Biochemist: The target is a putative Streptomyces transcriptional regulator with a cyclic nucleotide-binding domain.

Target sequence: MVNGVREPRGAAARAFSAGEEALLRGAGRPKEWPAGAVVLVEGGPPEGVVLIHEGLVKTTADTPGGYTSLLAVRGPGELVGELSCLDRRPRSATVMAVRPVRGTVIAADRFLRLLEQHDALALSLVRSITGRLRASDRLRADQGALPAQARVARVLLDLALHHGAGVPRAPGARVVALSQSEVASASGTSRESVVRALRQLQRDGVVSTARGRITVHDLRALAHWTDPPGARTPHRRPGAPAGRCHR

Starting minibinder: MAYWEDWSEEERDEFARELAELIVETVKYWKSQGYSKEEIEEKVERLLRHFSRVYSPENIAYLRRKAEEAIR

Predicted starting complex, target first:
Amino acid sequence: MVNGVREPRGAAARAFSAGEEALLRGAGRPKEWPAGAVVLVEGGPPEGVVLIHEGLVKTTADTPGGYTSLLAVRGPGELVGELSCLDRRPRSATVMAVRPVRGTVIAADRFLRLLEQHDALALSLVRSITGRLRASDRLRADQGALPAQARVARVLLDLALHHGAGVPRAPGARVVALSQSEVASASGTSRESVVRALRQLQRDGVVSTARGRITVHDLRALAHWTDPPGARTPHRRPGAPAGRCHR
Amino acid sequence: MAYWEDWSEEERDEFARELAELIVETVKYWKSQGYSKEEIEEKVERLLRHFSRVYSPENIAYLRRKAEEAIR
């Protein structure tokens, strides 16, 4: 653990145990989607769920203002489509493969029967959903309270911690596989603001950018950018050296 | 940037055909739920606006034609 910032787990914390994933996999059929393929359409019928085994999807929704918002990124061990099956309402979001996806498609009635038959699976799902709700609430609060630079930093930090890939020869660094436009969508800010924020972070050595990738080199430094400018705490230690985080 | 700029011509057309199938299925679902023709048309326009950031203008026109056929 690095001071004040939990060490990221290479993938998001898994919602389901290996046994629970096996139950889900056994209940459906395998399917693959190439990058760019649409997995689920916003407003569509609540016919089933997809458990992701490999790859990465993004979920998006239209807003009343005519913008398309990036709601979430989902990776291995995560479900998509479960909300509409649980509440029997139309799909709340479009799901699209960002990278090639391998998953299991489970019909809604079969998925609901598994939840009825396996209390631990149902509890694991509830915990996954509450975690997503808390993340969504935090993002909404940020949009009302934070300047663009802080919102960009929060989005990058969350993605690096939950979906960031490790970097050989650079311990602690994480790669976020999103474009700058996708970051703009996720943070509720303009592409110009994202570019500006990333340039500042690059000058500080906190990130570097390449096509479709943002590498976070210093998660602790990025975390300091998540506060409003006037709220940041200086990193001075008066007197003697204190214990140090690995760098 | 729209995803379609990174796709080959063949990929653009393949992905549009796959999406057309999902849109047609979704329109049939909306009909079964009792939405009026006008409501379905509005919902289709919202979807196409969303996908215009992902698919080429030619493919958006194609998707619109497939959706209109399904509405009839």
């Amino acid at each position: 653990m690095v001071n004040g910032v939990r060490e990221p787990r290479g993938a998001a914390a898994r919602a389901f145990s290996a046994g629970e994933e096996a139950l889900l996999r056994g209940a459906g059929r395998p399917k693959e989607w190439p990058a760019g393929a649409v997995v689920l359409v916003e407003g569509g019928p609540p016919e089933g769920v997809v458990l992701i085994h490999e790859g990465l999807v993004k979920t998006t929704a239209d807003t009343p203002g005519g913008y398309t918002s990036l709601l979430a990124v989902r990776g291995p061990g995560e479900l998509v489509g479960e909300l509409s099956c649980l509440d029997r309402r139309p799909r709340s979001a479009t799901v699209m493969a960002v990278r090639p996806v391998r998953g299991t498609v489970i019909a809604a009635d079969r998925f609901l029967r598994l939840l009825e038959q396996h209390d631990a699976l149902a509890l694991s799902l509830v915990r996954s959903i509450t975690g997503r709700l808390r993340a969504s609430d935090r993002l909404r609060a940020d949009q009302g309270a934070l300047p663009a630079q802080a919102r960009v930093a929060r989005v990058l930090l969350d993605l690096a911690l939950h979906h960031g890939a490790g970097v050989p020869r650079a311990p602690g660094a994480r790669v976020v596989a999103l474009s700058q436009s996708e970051v703009a969508s996720a943070s509720g800010t303009s592409r110009e603001s994202v570019v500006r924020a990333l340039r500042q972070l690059q000058r500080d050595g906190v990130v570097s950018t390449a096509r479709g990738r943002i590498t976070v080199h210093d998660l602790r430094a990025l975390a300091h950018w998540t506060d409003p400018p006037g709220a940041r705490t200086p990193h001075r230690r008066p007197g003697a050296p204190a214990g140090r985080c690995h760098r | 940037m729209a995803y379609w700029e990174d796709w080959s011509e063949e990929e653009r057309d393949e992905f549009a055909r796959e999406l057309a199938e999902l849109i047609v299925e979704t329109v049939k679902y909306w009909k079964s739920q009792g939405y009026s023709k006008e409501e379905i048309e509005e919902k289709v326009e919202r979807l196409l606006r969303h996908f215009s950031r992902v698919y080429s203008p030619e493919n958006i026109a194609y998707l619109r034609r497939k959706a209109e056929e399904a509405i009839r």

All structures and outcomes here come from prediction rather than measurement.

What happens with methionine in place of the binder's Tyr29?

Structural biologist: Computed binding goes down, so we keep the starting design. Tyr29, in helix 1, lies against the target's Gly44, Pro45 and Pro46. The variant cannot be placed reliably, but a flat ring probably suits that loop better than a flexible chain.

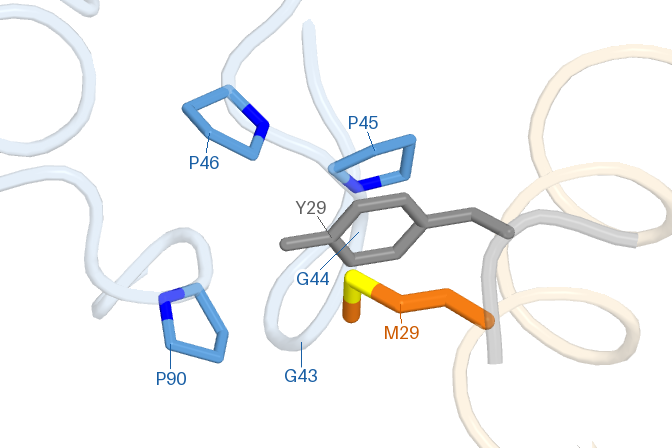
Methionine (orange) in place of Tyr29 (gray), with target Gly44, Pro45 and Pro46 (blue). Only one of the repeated predictions is pictured each time, with dashes for its possible hydrogen bonds; only those that persist from model to model count as bonds in the text.

Biochemist: And leucine in place of Trp7, with phenylalanine in place of Tyr55?

Structural biologist: That variant is inferior by the score. Both are loop residues: Trp7 rests on target Gly36, and Tyr55 grazes target Gly36 and Val38. The new binding arrangement is uncertain, and neither mutation can be blamed alone.

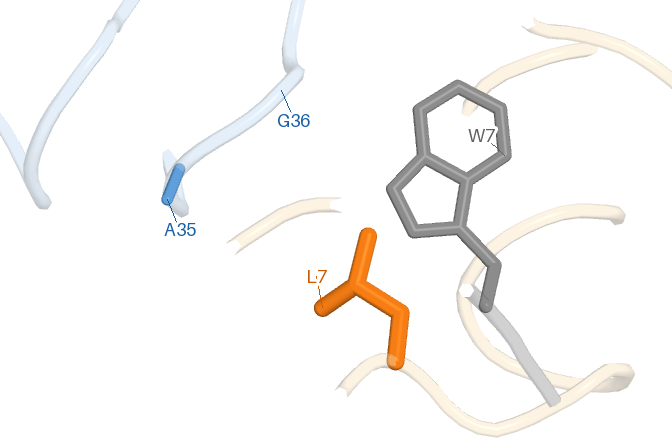
Leucine in place of Trp7, with target Ala35 and Gly36.

Biochemist: Tyrosine in place of Leu22, plus leucine in place of His50?

Structural biologist: The pair is predicted to be very harmful. Leu22, in helix 1, meets target Val38 and Val41, while His50, in helix 2, hydrogen-bonds to target Thr60. Crowding or a lost bond could be responsible, but there is no dependable model of this complex.

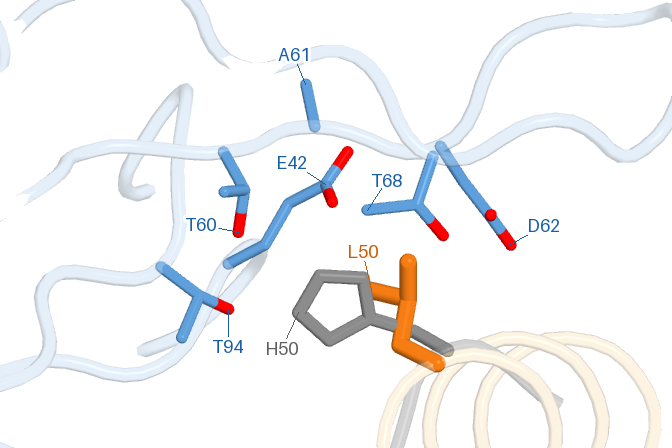
Leucine in place of His50, overlaid on the earlier pose, with target Thr60 and Thr68.

Biochemist: What about glutamine in place of Leu22 and asparagine in place of Glu25?

Structural biologist: Computed binding goes up, and this becomes the working design. Gln22 keeps contact with target Val41 and hydrogen-bonds to the backbone of target Val38. Nearby in helix 1, Glu25 sat close to the target's Glu47, so neutral asparagine, which only brushes it, may relieve repulsion. Either mutation could account for the gain.

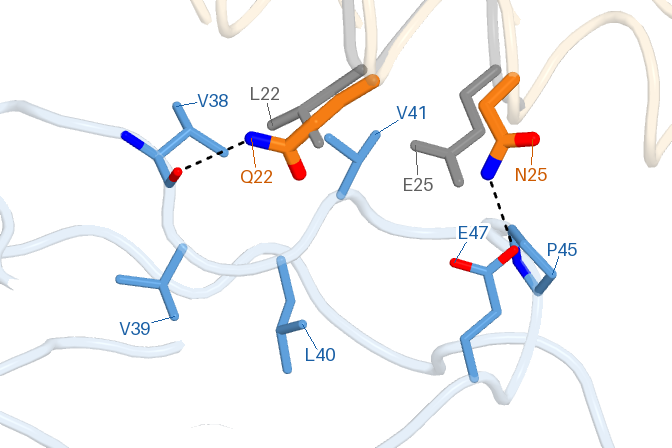
Glutamine in place of Leu22 and asparagine in place of Glu25, with target Val38, Val41 and Glu47.

Biochemist: And leucine in place of His50 by itself?

Structural biologist: It is inferior to the working design by the score. His50 now lies against target Asp62, whereas leucine contacts target Thr94. This polar patch may prefer a side chain capable of hydrogen bonding.

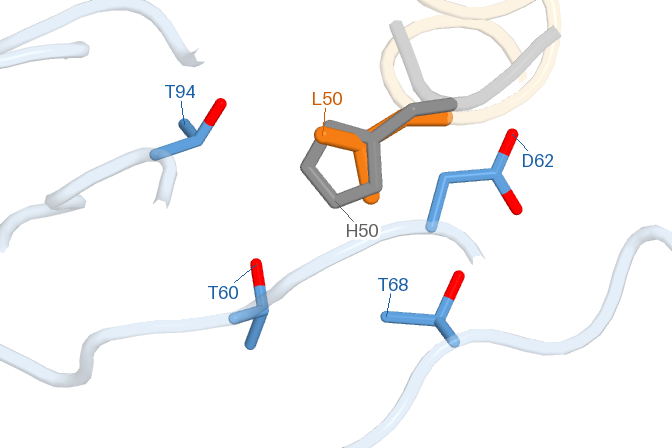
Leucine in place of His50, with target Asp62 and Thr94.

Biochemist: Tyrosine in place of Leu19?

Structural biologist: That is predicted to be harmful. Either residue reaches target Val38 from helix 1, but the binder's Val54 loses contact with target Met96. The larger ring may shift how the helices sit.

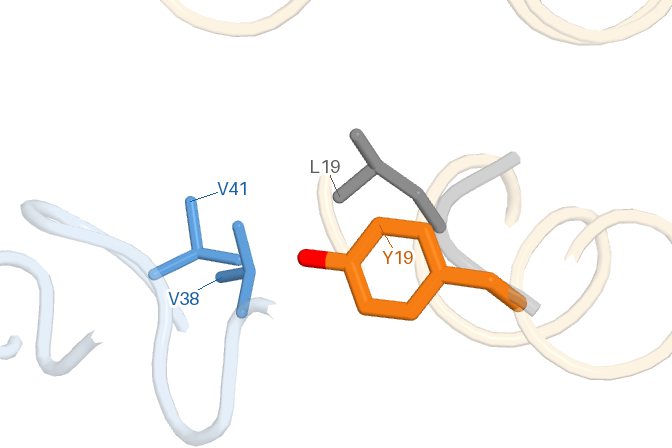
Tyrosine in place of Leu19, with target Val38 and Val41.

Biochemist: Suppose we put aspartate in place of both Met1 and Tyr3.

Structural biologist: Computed binding is about the same, so neither is kept. Position 1 merely skims the target either way. Tyr3 touched target Ala35, Gly36 and Met96, while Asp3 finds no lasting partner, suggesting those loop contacts matter little here.

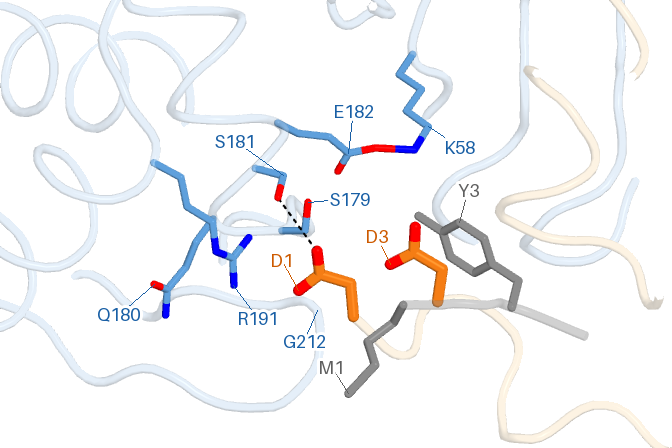
Aspartate in place of Met1 and Tyr3, the old binder overlaid on the new pose, with target Lys58, Ser179 and Glu182.

Biochemist: Asparagine in place of Phe15?

Structural biologist: This variant is superior by the score and is carried forward. Phe15, in helix 1, leaned on target Pro34, which asparagine scarcely reaches. The contacts do not explain the gain.

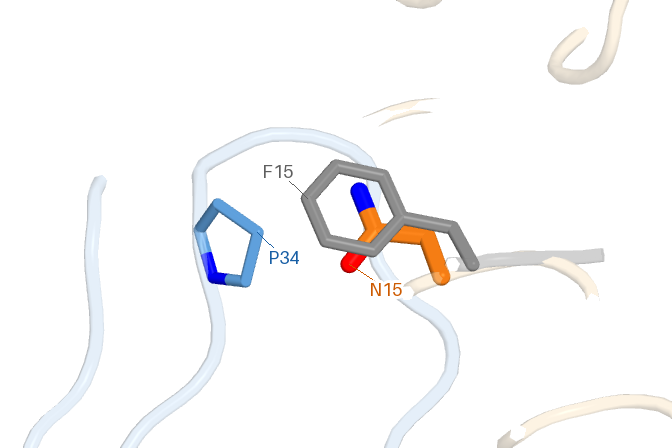
Asparagine in place of Phe15, with target Pro34.

Biochemist: How does leucine in place of Trp4 fare?

Structural biologist: It is predicted to be harmless, with no gain, so Trp4 stays. Neither residue settles against the target from this loop. Elsewhere, binder Phe51 gains contact with target Met96, while binder Tyr55 leaves target Val38.

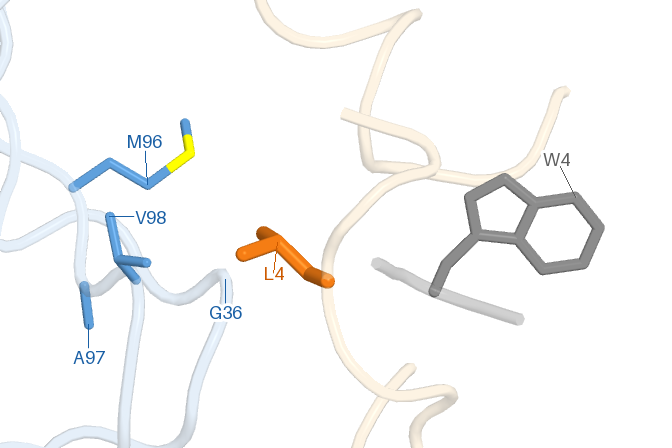
Leucine in place of Trp4, the old binder overlaid on the new pose, with target Met96 and Val98.

Biochemist: Tyrosine in place of Val54?

Structural biologist: The mutation is predicted to be helpful and joins the working design. Valine, in helix 2, touched target Gly36 and Met96. Tyrosine keeps the methionine contact and hydrogen-bonds to target Lys58, so its long ring and polar tip plausibly suit both neighbours.

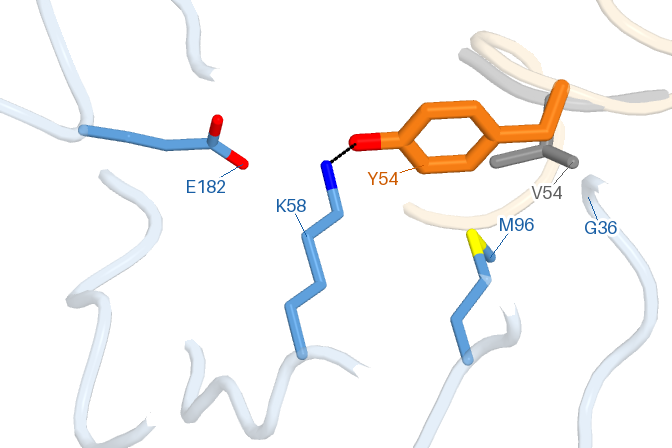
Tyrosine in place of Val54, with target Gly36, Lys58 and Met96.

Biochemist: Phenylalanine in place of Leu19, together with glutamate in place of Tyr55?

Structural biologist: Computed binding goes down sharply. Both original residues contacted target Val38; Phe19 still does, but Glu55 has no stable partner. Extra bulk or a charge beside that hydrophobic patch could each be costly.

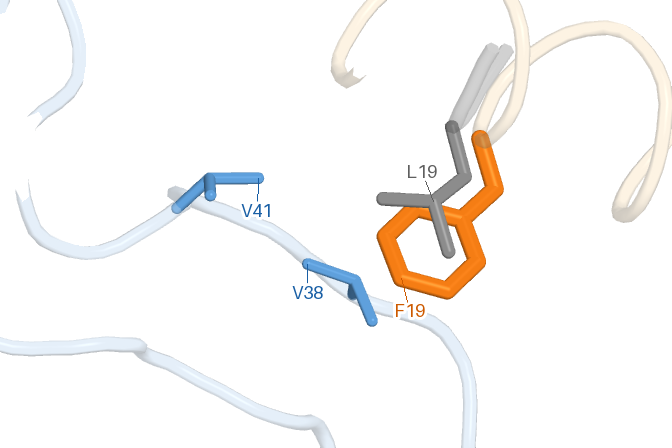
Phenylalanine in place of Leu19, with target Val38 and Val41.

Biochemist: Lysine in place of Phe51?

Structural biologist: By the score it is far inferior. Phe51, in helix 2, spans target Val38 and Thr94, and lysine retains only the valine. Losing the ring and partly burying a charge probably explain the penalty.

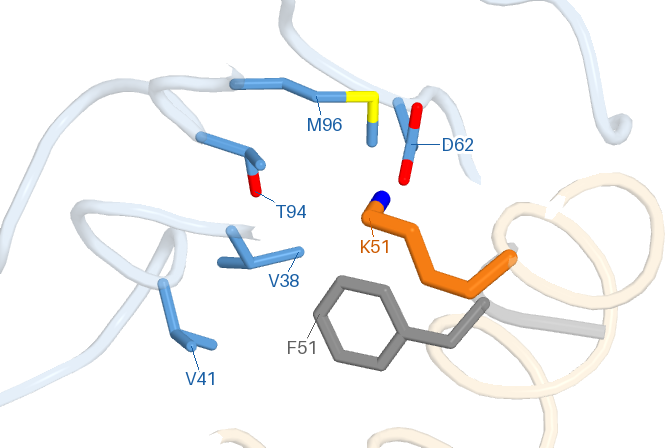
Lysine in place of Phe51, with target Val38 and Thr94.

Biochemist: What does tyrosine in place of His50 do?

Structural biologist: Computed binding holds level, and histidine stays. His50 hydrogen-bonds to target Asp62; tyrosine bonds to target Thr60 instead and also meets target Thr68, Thr94 and Met96. One polar ring apparently substitutes for another, with no reward for the broader contact.

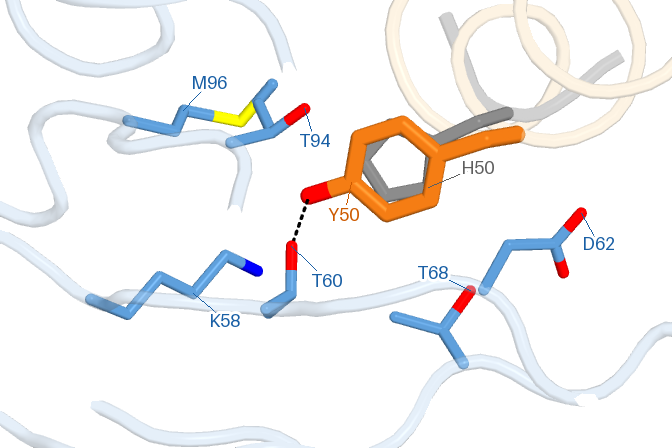
Tyrosine in place of His50, with target Thr60, Asp62, Thr68, Thr94 and Met96.

Biochemist: Leucine in place of both Trp7 and Gln22?

Structural biologist: Computed binding goes up, and both are kept. Hydrogen bonds to the target backbone at Ala35 and Val38 give way to nonpolar contacts: Leu7 with target Ala35, and Leu22 with target Val38 and Val41. Binder Tyr3 also moves onto target Val98, Arg99 and Ala177. The credit cannot be divided, but the glutamine's hydrogen bond appears dispensable.

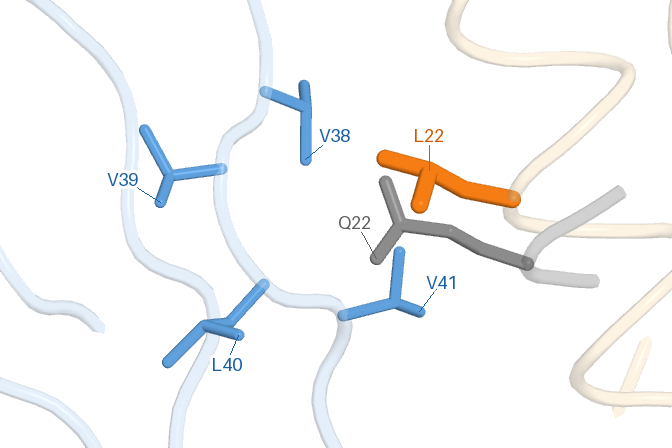
Leucine in place of Gln22, with target Val38 and Val41.

Biochemist: On this background, what about leucine in place of Trp4?

Structural biologist: Again it is predicted to be harmless but is not adopted. Position 4 now forms a backbone-to-backbone hydrogen bond with target Val98, which survives the swap. Both side chains touch target Met96, and leucine also leans on that valine.

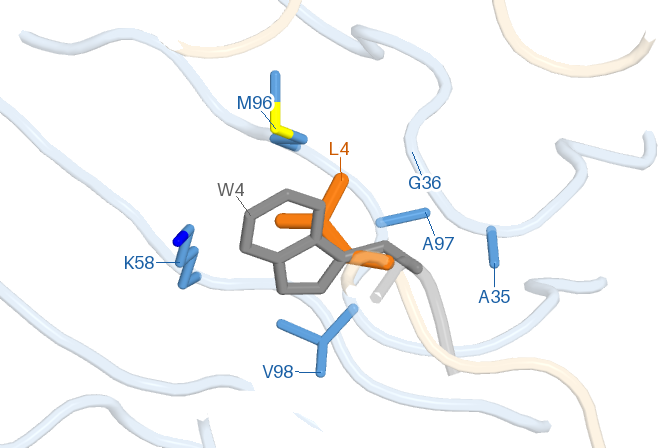
Leucine in place of Trp4, with target Met96, Ala97 and Val98.

Biochemist: And leucine in place of Trp4 combined with phenylalanine in place of Tyr55?

Structural biologist: The combination is superior by the score and becomes the working design. Leu4 behaves as it did alone, which points to Phe55, at least in this pairing. Either ring at 55 makes only glancing contact, but binder Tyr54 regains its hydrogen bond to target Lys58, so removing the hydroxyl may act indirectly. Leu7 and Phe55 together were predicted to harm the starting design, so context seems to matter.

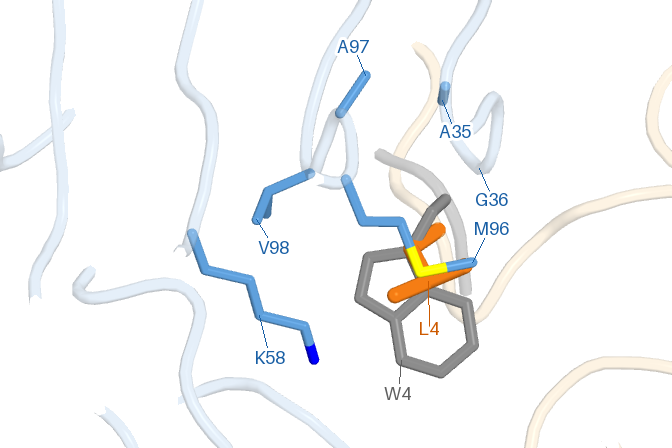
Leucine in place of Trp4, with target Lys58, Met96 and Val98.

Biochemist: Methionine in place of Tyr3, with serine in place of Phe51?

Structural biologist: Together they are predicted to be very harmful. Met3 keeps target Arg99 and Ala177 but loses target Arg213, while little Ser51 no longer reaches target Val38 or Thr94. The lysine result makes position 51 the likelier cause, though this variant does not isolate it.

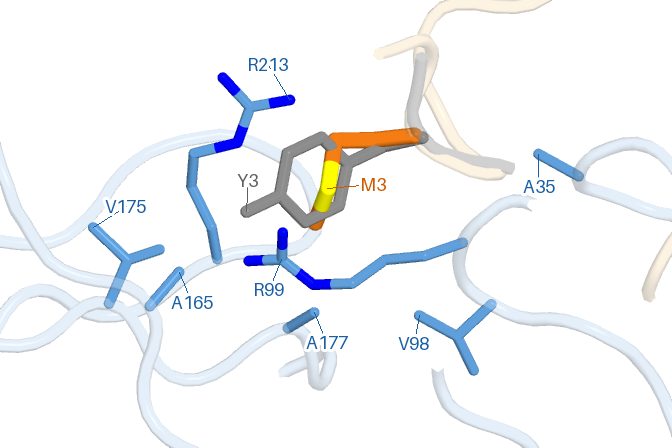
Methionine in place of Tyr3, with target Arg99, Ala177 and Arg213.

Biochemist: Serine in place of Met1 and alanine in place of Glu38?

Structural biologist: Computed binding hardly changes, and neither is retained. Met1 rested on target Arg99, whereas serine just grazes target Pro100. Binder position 38, in helix 2, has no persistent target contact in either form.

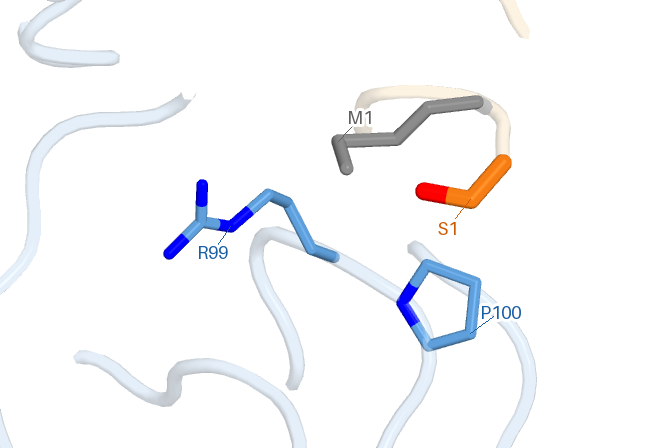
Serine in place of Met1, with target Arg99 and Pro100.

Biochemist: Which design comes out on top?

Structural biologist: The working design with Leu4, Leu7, Asn15, Asn25, Tyr54 and Phe55, and with position 22 back to leucine. It is far superior to the start by the score, and its interface is confidently predicted.

Its sequence: MAYLEDLSEEERDENARELAELIVNTVKYWKSQGYSKEEIEEKVERLLRHFSRYFSPENIAYLRRKAEEAIR

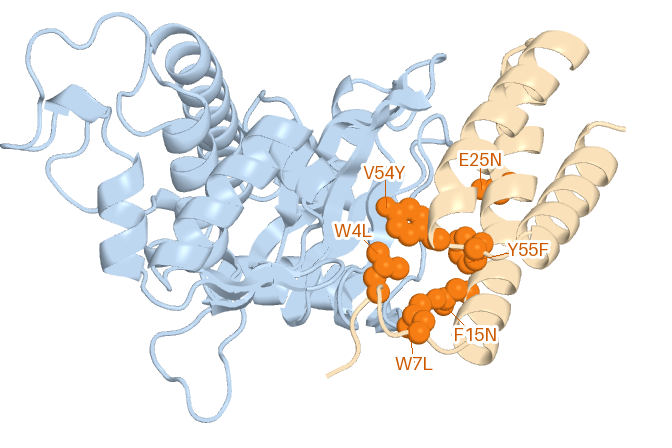
The final complex, with the target pale blue, the binder pale orange and side chains that differ from the start as orange spheres.

Biochemist: So what does this target want from a binder?

Structural biologist: The predictions favor a hydrophobic centre, with binder Leu19, Leu22, Leu47 and Phe51 covering the target's Val38 and Val41. Around it, they favor an aromatic ring at 29 against the target's glycine- and proline-rich loop, a hydrogen-bonding ring at 50, and tyrosine at 54 reaching target Lys58 and Met96. Asparagine is preferred to phenylalanine at 15, and in the final model it bonds to the backbone of target Ala35. Neutral Asn25 beside target Glu47, Leu7 and Phe55 also fit, though each arrived with another mutation. Position 4 accepts leucine or tryptophan, pairing its backbone with target Val98.

They argue against lysine at 51, methionine at 29, leucine at 50 and tyrosine at 19. From paired mutations, and so less certainly, they also discourage serine at 51, other bulky rings at 19 or 22, and a negative charge at 55.